Fitting a small helical binder to CdiI

The binding site on CdiI, a ribonuclease toxin immunity protein from Burkholderiales, mixes aromatic rings with acidic side chains. A partner has to cover the greasy surfaces while accommodating charges that are costly to pull out of water. Here a 69-residue minibinder takes on that problem through a ranked series of mutants. All structures and binding effects described are computed predictions, and none is measured.

Target sequence: MAPMKSESTQKVDDHTVCTMTTLPFPVCGLDDPHWVVKSFLNYLYQQGALVRALDHITSRNGYAYNDEYCFFPDPSDPDPVYHFEGVAFGIEGTEEVVVTEDQCWCYVRHAANHYLQTTPSDAAVIADLLKRIDPASQL

Starting binder sequence: SEQKEEALKELRRKIIILRILLKQGDPEAYPRLERLADIYRRGTDDPEFDEEAQEGLAWAQAYIRSQNQ

In silico complex, binder last:
Amino acid sequence: MAPMKSESTQKVDDHTVCTMTTLPFPVCGLDDPHWVVKSFLNYLYQQGALVRALDHITSRNGYAYNDEYCFFPDPSDPDPVYHFEGVAFGIEGTEEVVVTEDQCWCYVRHAANHYLQTTPSDAAVIADLLKRIDPASQL
Amino acid sequence: SEQKEEALKELRRKIIILRILLKQGDPEAYPRLERLADIYRRGTDDPEFDEEAQEGLAWAQAYIRSQNQ
Repeated sequence: MAPMKSESTQKVDDHTVCTMTTLPFPVCGLDDPHWVVKSFLNYLYQQGALVRALDHITSRNGYAYNDEYCFFPDPSDPDPVYHFEGVAFGIEGTEEVVVTEDQCWCYVRHAANHYLQTTPSDAAVIADLLKRIDPASQL
Repeated sequence: SEQKEEALKELRRKIIILRILLKQGDPEAYPRLERLADIYRRGTDDPEFDEEAQEGLAWAQAYIRSQNQ
């Protein structure tokens, strides 16, 4: 709350700027190769759907909300669309990106930790979800 | 053609999304898959689109069957 005494609303049209600065990831240009992943997690956070989505994602089940989605490979599925390495994130009709599983968990941890800054009462729930993707607990 | 490949890519993504929604418990996912498959069965001259949509529906039917056991 340090800024403003004057009527400079530039950086601080407080409604808009606070909304943008409270997202897990900054909303950046399309030159970010993983903007789809960040957009997806930001959207889930804005919609109040992040914890439910992370429950599915950390169980490697994928998740969709409206036209945004992620899904995991499945070598046992006969459809070759599921035969890839990594995790796929997409926005129907726009773009899809595949990231490594480690990159996915890095973004998931970042979003989850941001969520905890605004909802510390869910610390136990978030800790349980993140334990599923902890390298030490994966054998 | 590029037009066909792009249309087929879009169909695959609709199916992927609907499969995810079905596993999430969305009550509209199965009816939408069923309608999608019916539209392509009746409306396409190209068997690739019909086959893709039918595979999605068959997966959904098998998934639902497995959940009822």

Each mutant is built on, and compared with, the best design so far, called the reference. Edits are always to the binder.

Problem: Does Arg13Phe/Lys14Asn/Gln24Ser give CdiI a stronger predicted partner than the starting design? On the binder's first helix, Arg13 and Lys14 form salt bridges with target Glu96 and Glu92, respectively. Gln24 lies against target Tyr63 and hydrogen-bonds to the Ala64 backbone, while its own backbone bonds to target Arg52.

Solution: No, a weaker one is predicted. The mutant has no reliable bound arrangement, so the cost cannot be assigned to any particular lost contact.

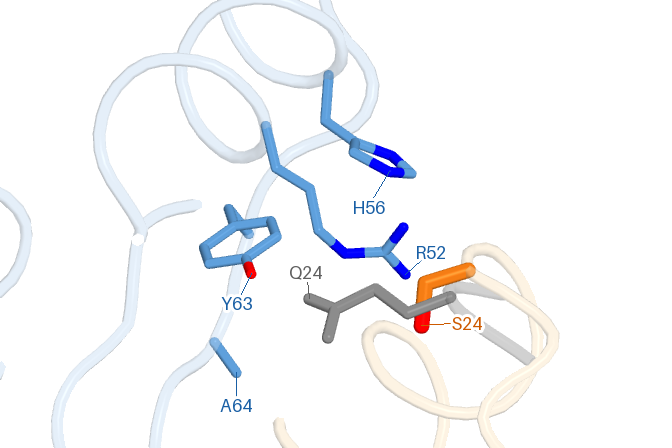
Gln24Ser is overlaid on the reference pose near target Arg52, His56, Tyr63 and Ala64, with the old side chain gray, the new one orange and the target's residues blue. Here and below, any dashes link polar atoms that lie close in one sampled model; only those that persist from model to model count as bonds in the text.

Problem: Is it correct that Arg13His/Ile16Trp/Arg19Val outperforms the reference in modelled binding? Arg13 pairs with target Glu96, and Ile16 rests on target Phe71 and Val81. Further along the first helix, Arg19 bridges to target Asp77 and both touches and hydrogen-bonds to Tyr82.

Solution: Incorrect; it is predicted to underperform. Its placement is uncertain, though tryptophan may be too bulky here, and valine cannot reproduce arginine's polar contacts.

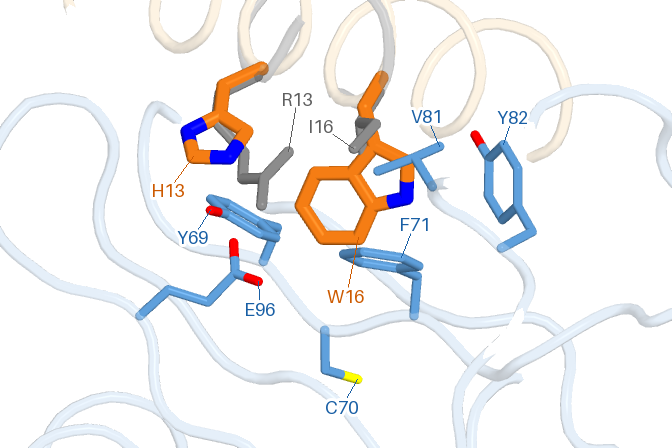
Ile16Trp and Arg13His are overlaid on the reference pose near target Phe71, Val81 and Glu96.

Problem: Is predicted binding increased, decreased or unchanged by Lys14Asn/Ile16Met/Arg19Ile? Lys14 pairs with target Glu92, Ile16 meets target Phe71 and Val81, and Arg19 holds target Asp77 and Tyr82.

Solution: Decreased, in the prediction, and no dependable complex emerges. Losing Arg19 is a plausible cause, but the accompanying edits may contribute.

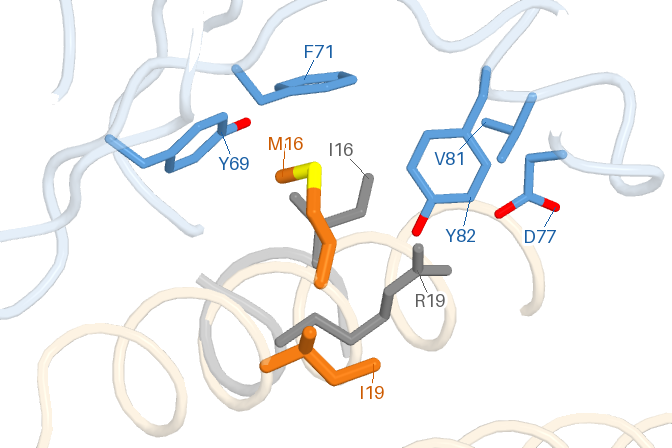
Ile16Met and Arg19Ile appear with target Phe71, Asp77, Val81 and Tyr82.

Problem: Does Arg19Lys/Ile20Val/Glu52Asp make a stronger predicted partner? Arg19 engages target Asp77 and Tyr82, and Ile20 sits against target Tyr63 and Ala64. Glu52, on the binder's third helix, lies near the like charge of target Asp79.

Solution: No, the expected binding is weaker, with no settled pose. Every edit preserves charge, which suggests that side-chain shape or reach matters too. Lysine, for example, lacks arginine's flat, hydrogen-bonding guanidinium group.

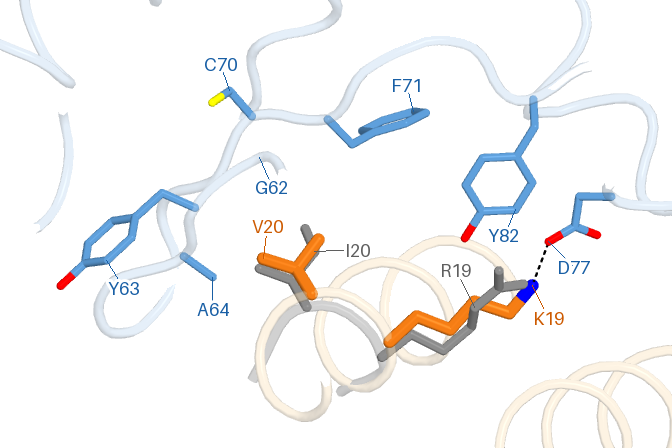
Ile20Val and Arg19Lys appear with target Tyr63, Ala64, Asp77 and Tyr82.

Problem: Is it correct that Arg13Glu/Ile17Leu beats the reference in computed binding? Arg13 bridges to target Glu96, while Ile17, a helical turn away, touches target Tyr69 and Glu92.

Solution: Incorrect; predicted performance is on par, and the reference stays. Glu13 hydrogen-bonds to the backbone of target Gly93, and Leu17 still touches Tyr69. Binder Ile16 and Ile20 also reach that ring, although the Ile16 contact with target Val81 and the Gln24 bond to target Arg52 disappear. The gains may offset the losses, making the Glu96 salt bridge replaceable in this setting.

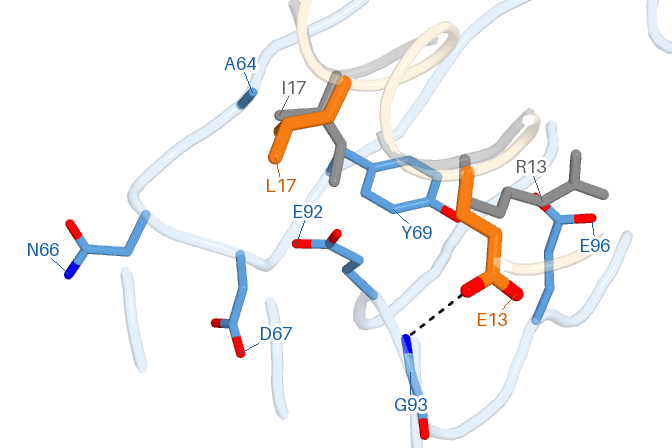
Ile17Leu and Arg13Glu appear with target Tyr69, Glu92, Gly93 and Glu96.

Problem: Does Gln24Glu increase predicted binding, decrease it or leave it unchanged? Gln24 contacts target Arg52, Tyr63 and the backbone of Ala64.

Solution: Predicted binding decreases, and the pose becomes unreliable. Glutamate has nearly glutamine's shape, so chemistry is the likely reason. Its side chain cannot donate a hydrogen bond to the target backbone, and its charge is costly to bury.

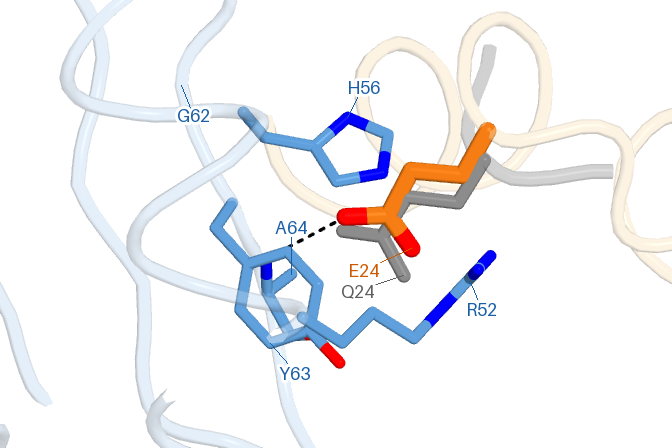
Gln24Glu appears with target Arg52, His56, Tyr63 and Ala64.

Problem: Would Ile16Val/Gln24Phe give CdiI a stronger predicted partner? Ile16 covers target Phe71 and Val81, while Gln24 meets target Arg52, Tyr63 and Ala64.

Solution: No, a weaker one is computed, without a trustworthy placement. Phenylalanine also lacks glutamine's amide, which fits a need for that group, though the edits are not tested separately.

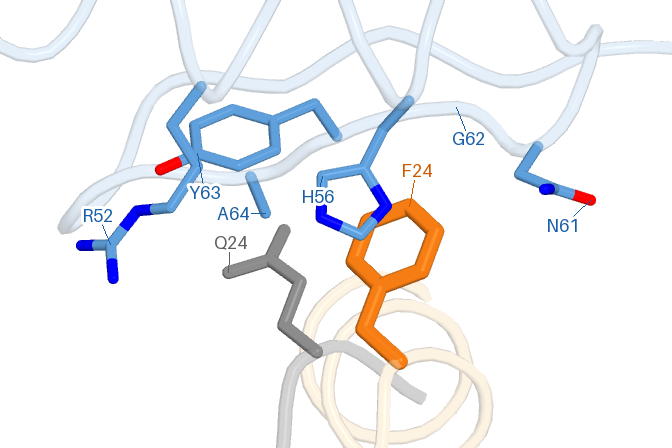
Gln24Phe appears with target Arg52, His56, Tyr63 and Ala64.

Problem: Is it correct that Ile16Val/Ile20Ala outperforms the reference in modelled binding? Ile16 contacts target Phe71 and Val81, and Ile20 contacts target Tyr63 and Ala64.

Solution: Correct; it is predicted to do far better and becomes the reference. Val16 keeps the old contacts and adds target Tyr82, while Ala20 only grazes Tyr63 and Ala64. Smaller side chains probably let the helix seat more comfortably against the aromatic surface, but the credit belongs to the pair.

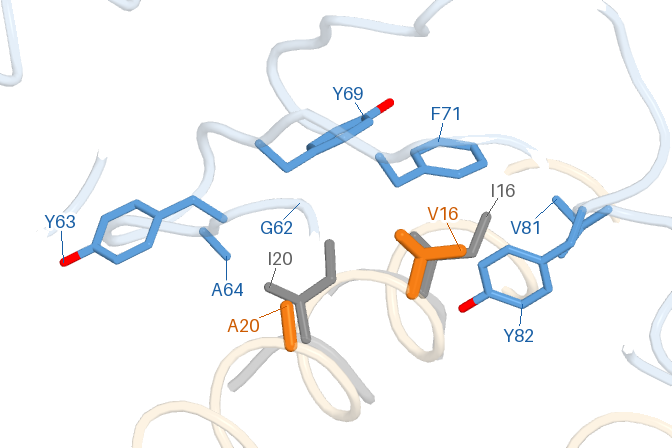
Ile16Val and Ile20Ala appear with target Tyr63, Ala64, Phe71, Val81 and Tyr82.

Problem: Is predicted binding increased, decreased or unchanged by Arg19Val/Lys23Ala/Glu52Asp? Arg19 meets target Asp77 and Tyr82, Lys23 on the same helix hydrogen-bonds to target Asn61, and Glu52 sits near target Asp79.

Solution: Greatly decreased, by the calculation, with no convincing complex. Valine and alanine cannot supply the former polar contacts, which may explain the drop, and aspartate retains the negative charge at position 52.

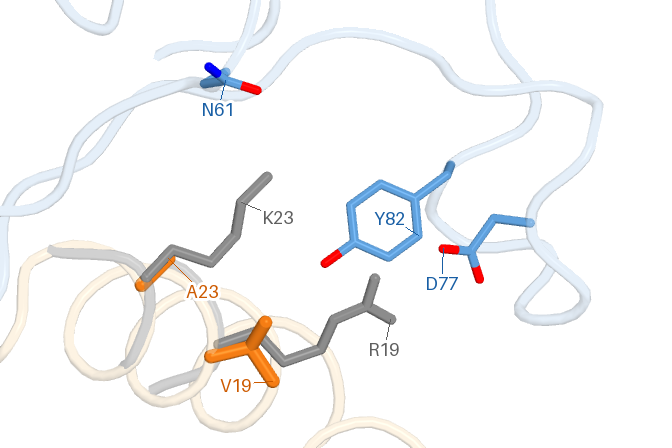
Arg19Val and Lys23Ala are overlaid on the reference pose near target Asn61, Asp77 and Tyr82.

Problem: Does Glu55Ser make a stronger predicted partner? Glu55, on the third helix, touches target Asp79 and hydrogen-bonds to its backbone, with its charge close to both Asp77 and Asp79.

Solution: Yes, a stronger partner is predicted, and the edit carries forward. Ser55 makes no lasting contact with CdiI. Relief from repulsion by the acidic loop seems to be worth more than the lost hydrogen bond.

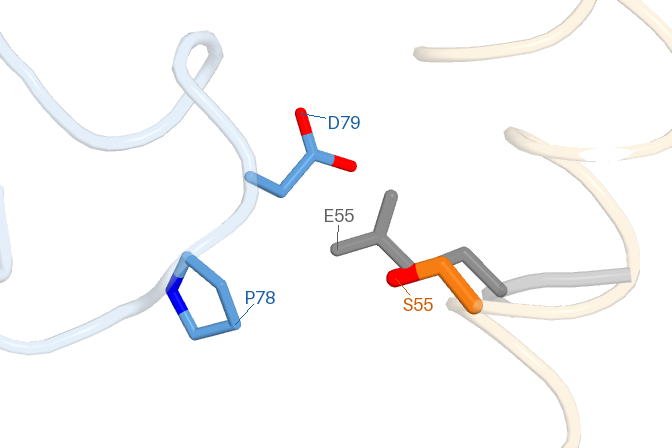
Glu55Ser appears with target Pro78 and Asp79.

Problem: Is it correct that Lys14Leu/Arg19Glu/Glu52Ile beats the reference in computed binding? Lys14 pairs with target Glu92, Arg19 engages target Asp77 and Tyr82, and Glu52 neighbors target Asp79.

Solution: Incorrect; it is predicted to underperform badly. There is no reliable pose to inspect, but the charge reversal at position 19 is a natural suspect, since it would turn attraction to Asp77 into repulsion.

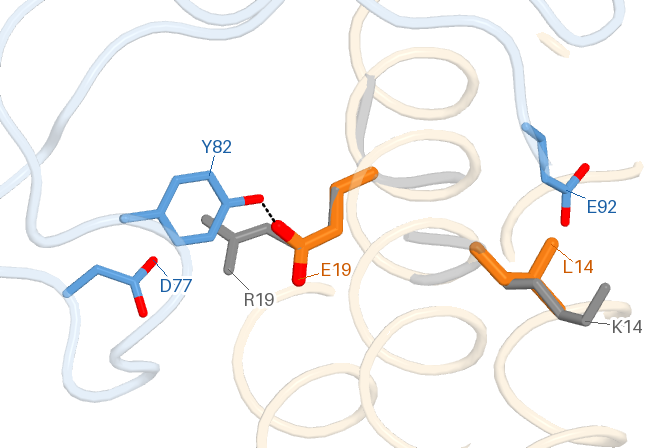
Arg19Glu and Lys14Leu appear with target Asp77, Tyr82 and Glu92.

Problem: Does Lys14Val/Glu52Ile/Ser55Met increase predicted binding, decrease it or leave it unchanged? Lys14 bridges to target Glu92, Glu52 lies near target Asp79, and Ser55 has no persistent target partner.

Solution: Predicted binding increases, and this mutant becomes the reference. Met55 lies against target Pro78 and Asp79, and binder Arg12 gains a salt bridge to Asp79. Val14 just brushes Glu92, and Ile52 makes no regular contact. Removing another acid while adding nonpolar contact plausibly suits this loop, though the edits share the credit.

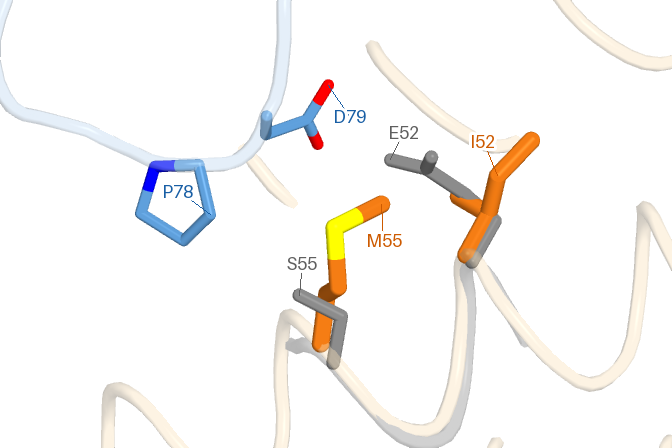
Ser55Met and Glu52Ile appear with target Pro78 and Asp79.

Problem: Would Arg12Trp/Arg13Tyr/Gln24Tyr give CdiI a stronger predicted partner? Arg12 bridges to target Asp79 and touches Pro80 and Val81. Arg13 bridges to target Glu96 and lies along Tyr69 and Phe71. Gln24 meets target Arg52, His56, Tyr63 and Ala64.

Solution: No, a far weaker one is expected, and its position on CdiI is unresolved. Even at an aromatic site, bulky rings appear to be poor substitutes for this set of flexible polar side chains.

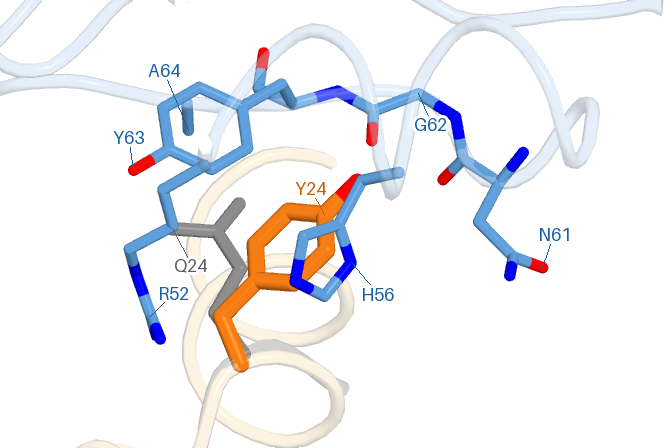
Gln24Tyr is overlaid on the reference pose near target Arg52, His56, Tyr63 and Ala64.

Problem: Is it correct that Ala20Tyr outperforms the reference in modelled binding? Ala20 now rests against target Tyr63.

Solution: Incorrect; it is predicted to do far worse. Tyr20 touches target Gly62, Tyr63 and Phe71, but binder Lys23 loses its packing against target Asn61, as does binder Gln24 against target His56. The large ring probably props this end of the helix away from its preferred seat.

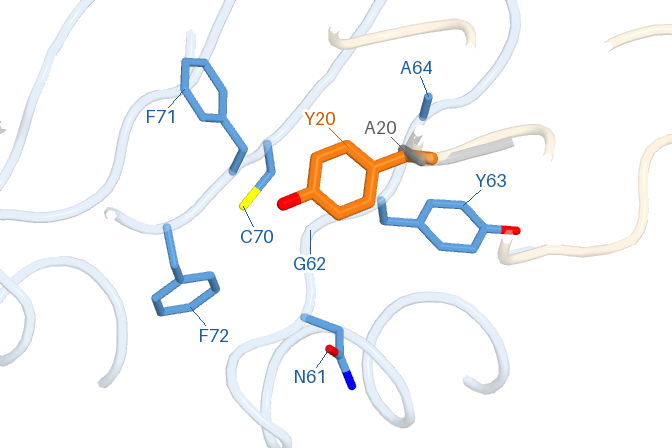
Ala20Tyr appears with target Asn61, Gly62, Tyr63 and Phe71.

Problem: Is predicted binding increased, decreased or unchanged by Val16Ile/Gly56Val? Val16 nestles among target Phe71, Val81 and Tyr82. Gly56, on the third helix, has no consistent target contact.

Solution: Sharply decreased, in the prediction. Ile16 loses Val81, and Val56 gains no stable contact. Binder Arg13 leaves target Phe71 and hydrogen-bonds to target Tyr69. These modest shifts do not readily explain so large a drop; crowding at the interface or within the binder is possible.

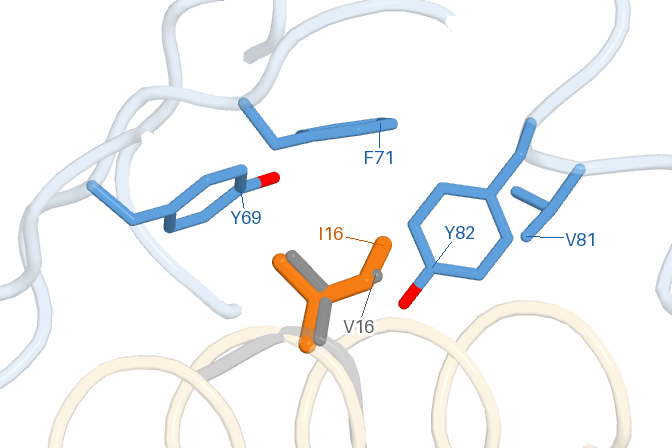
Val16Ile appears with target Tyr69, Phe71, Val81 and Tyr82.

Problem: Does Val16Tyr/Ala20Ile/Met55Asn make a stronger predicted partner? Val16 touches target Phe71, Val81 and Tyr82, Ala20 touches target Tyr63, and Met55 touches target Pro78 and Asp79.

Solution: No, a much weaker one is computed, with no dependable bound structure. Added bulk at positions 16 and 20 likely obstructs the helix, and asparagine may give up methionine's packing.

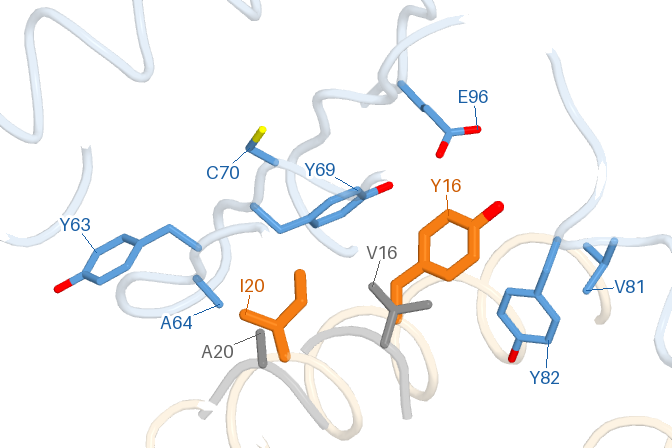
Val16Tyr and Ala20Ile appear with target Tyr63, Ala64, Val81 and Tyr82.

Problem: Is it correct that Arg13Ile/Arg19Tyr beats the reference in computed binding? Arg13 contacts target Tyr69, Phe71 and Glu96, while Arg19 contacts target Asp77 and Tyr82.

Solution: Incorrect; predicted binding falls far short, and the placement is uncertain. Neither new residue can form a salt bridge. Since an earlier mutant tolerates losing Arg13, position 19 is the likelier cause, though it is not isolated.

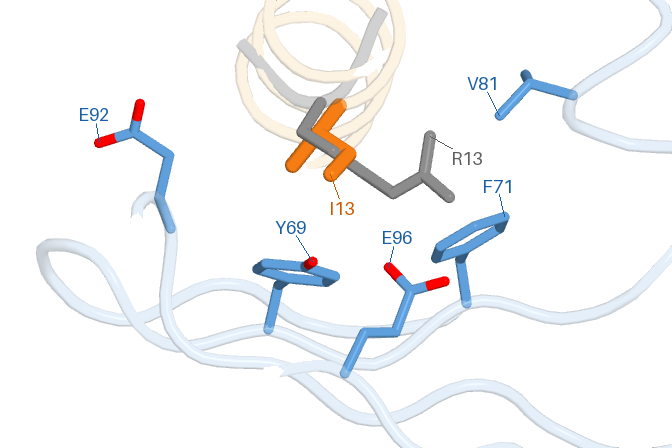
Arg13Ile is overlaid on the reference pose near target Tyr69, Phe71 and Glu96.

Problem: Does Val14Lys increase predicted binding, decrease it or leave it unchanged? Val14 makes only glancing contact with target Glu92.

Solution: Predicted binding is essentially unchanged, so Val14 stays. Lys14 restores the salt bridge to Glu92, but the attraction may only repay the cost of displacing water. The earlier gain from Lys14Val/Glu52Ile/Ser55Met therefore probably comes from the third helix.

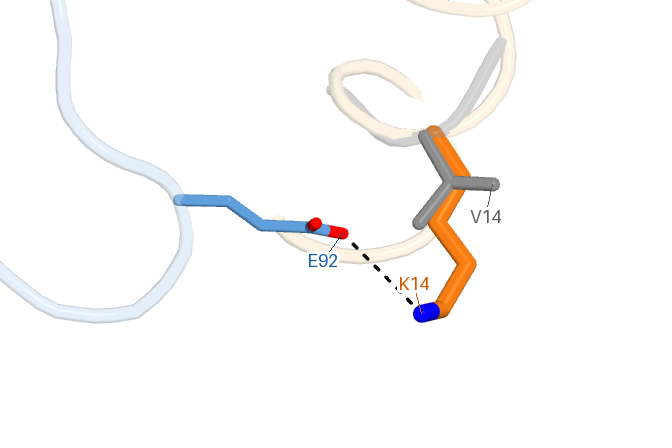
Val14Lys appears with target Glu92.

The best design overall is Lys14Val/Ile16Val/Ile20Ala/Glu52Ile/Glu55Met. It is predicted to bind far better than the start, and its interface is modelled with confidence.

Final binder sequence: SEQKEEALKELRRVIVILRALLKQGDPEAYPRLERLADIYRRGTDDPEFDEIAQMGLAWAQAYIRSQNQ

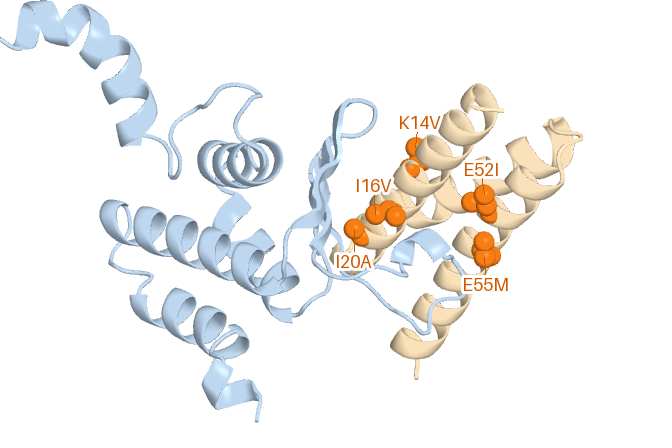
The final complex shows the target in pale blue and the binder in pale orange, with side chains that differ from the start as orange spheres.

For CdiI, the predictions favor a first helix with small nonpolar residues at the center of its binding face: valine at 16 against target Phe71, Val81 and Tyr82, and alanine at 20 against target Tyr63. Beside them, binder Ile17 covers target Ala64, Tyr69 and Glu92, and binder Leu21 also meets Ala64.

Polar residues surround that center. Binder Arg12, Arg13 and Arg19 pair with target Asp79, Glu96 and Asp77, respectively, while binder Lys23 and Gln24 hydrogen-bond to target Asn61 and the Ala64 backbone. The case is strongest for keeping Gln24 and Arg19, since every mutant replacing either ranks lower, although Arg19 never changes alone. A salt bridge from position 14 appears optional.

On the third helix, the predictions favor uncharged residues at 52 and 55 near the target's acidic loop, with Met55 resting on it. They argue against acids facing that loop, against bulk at 20 and probably at 16, and against giving up the amide at 24.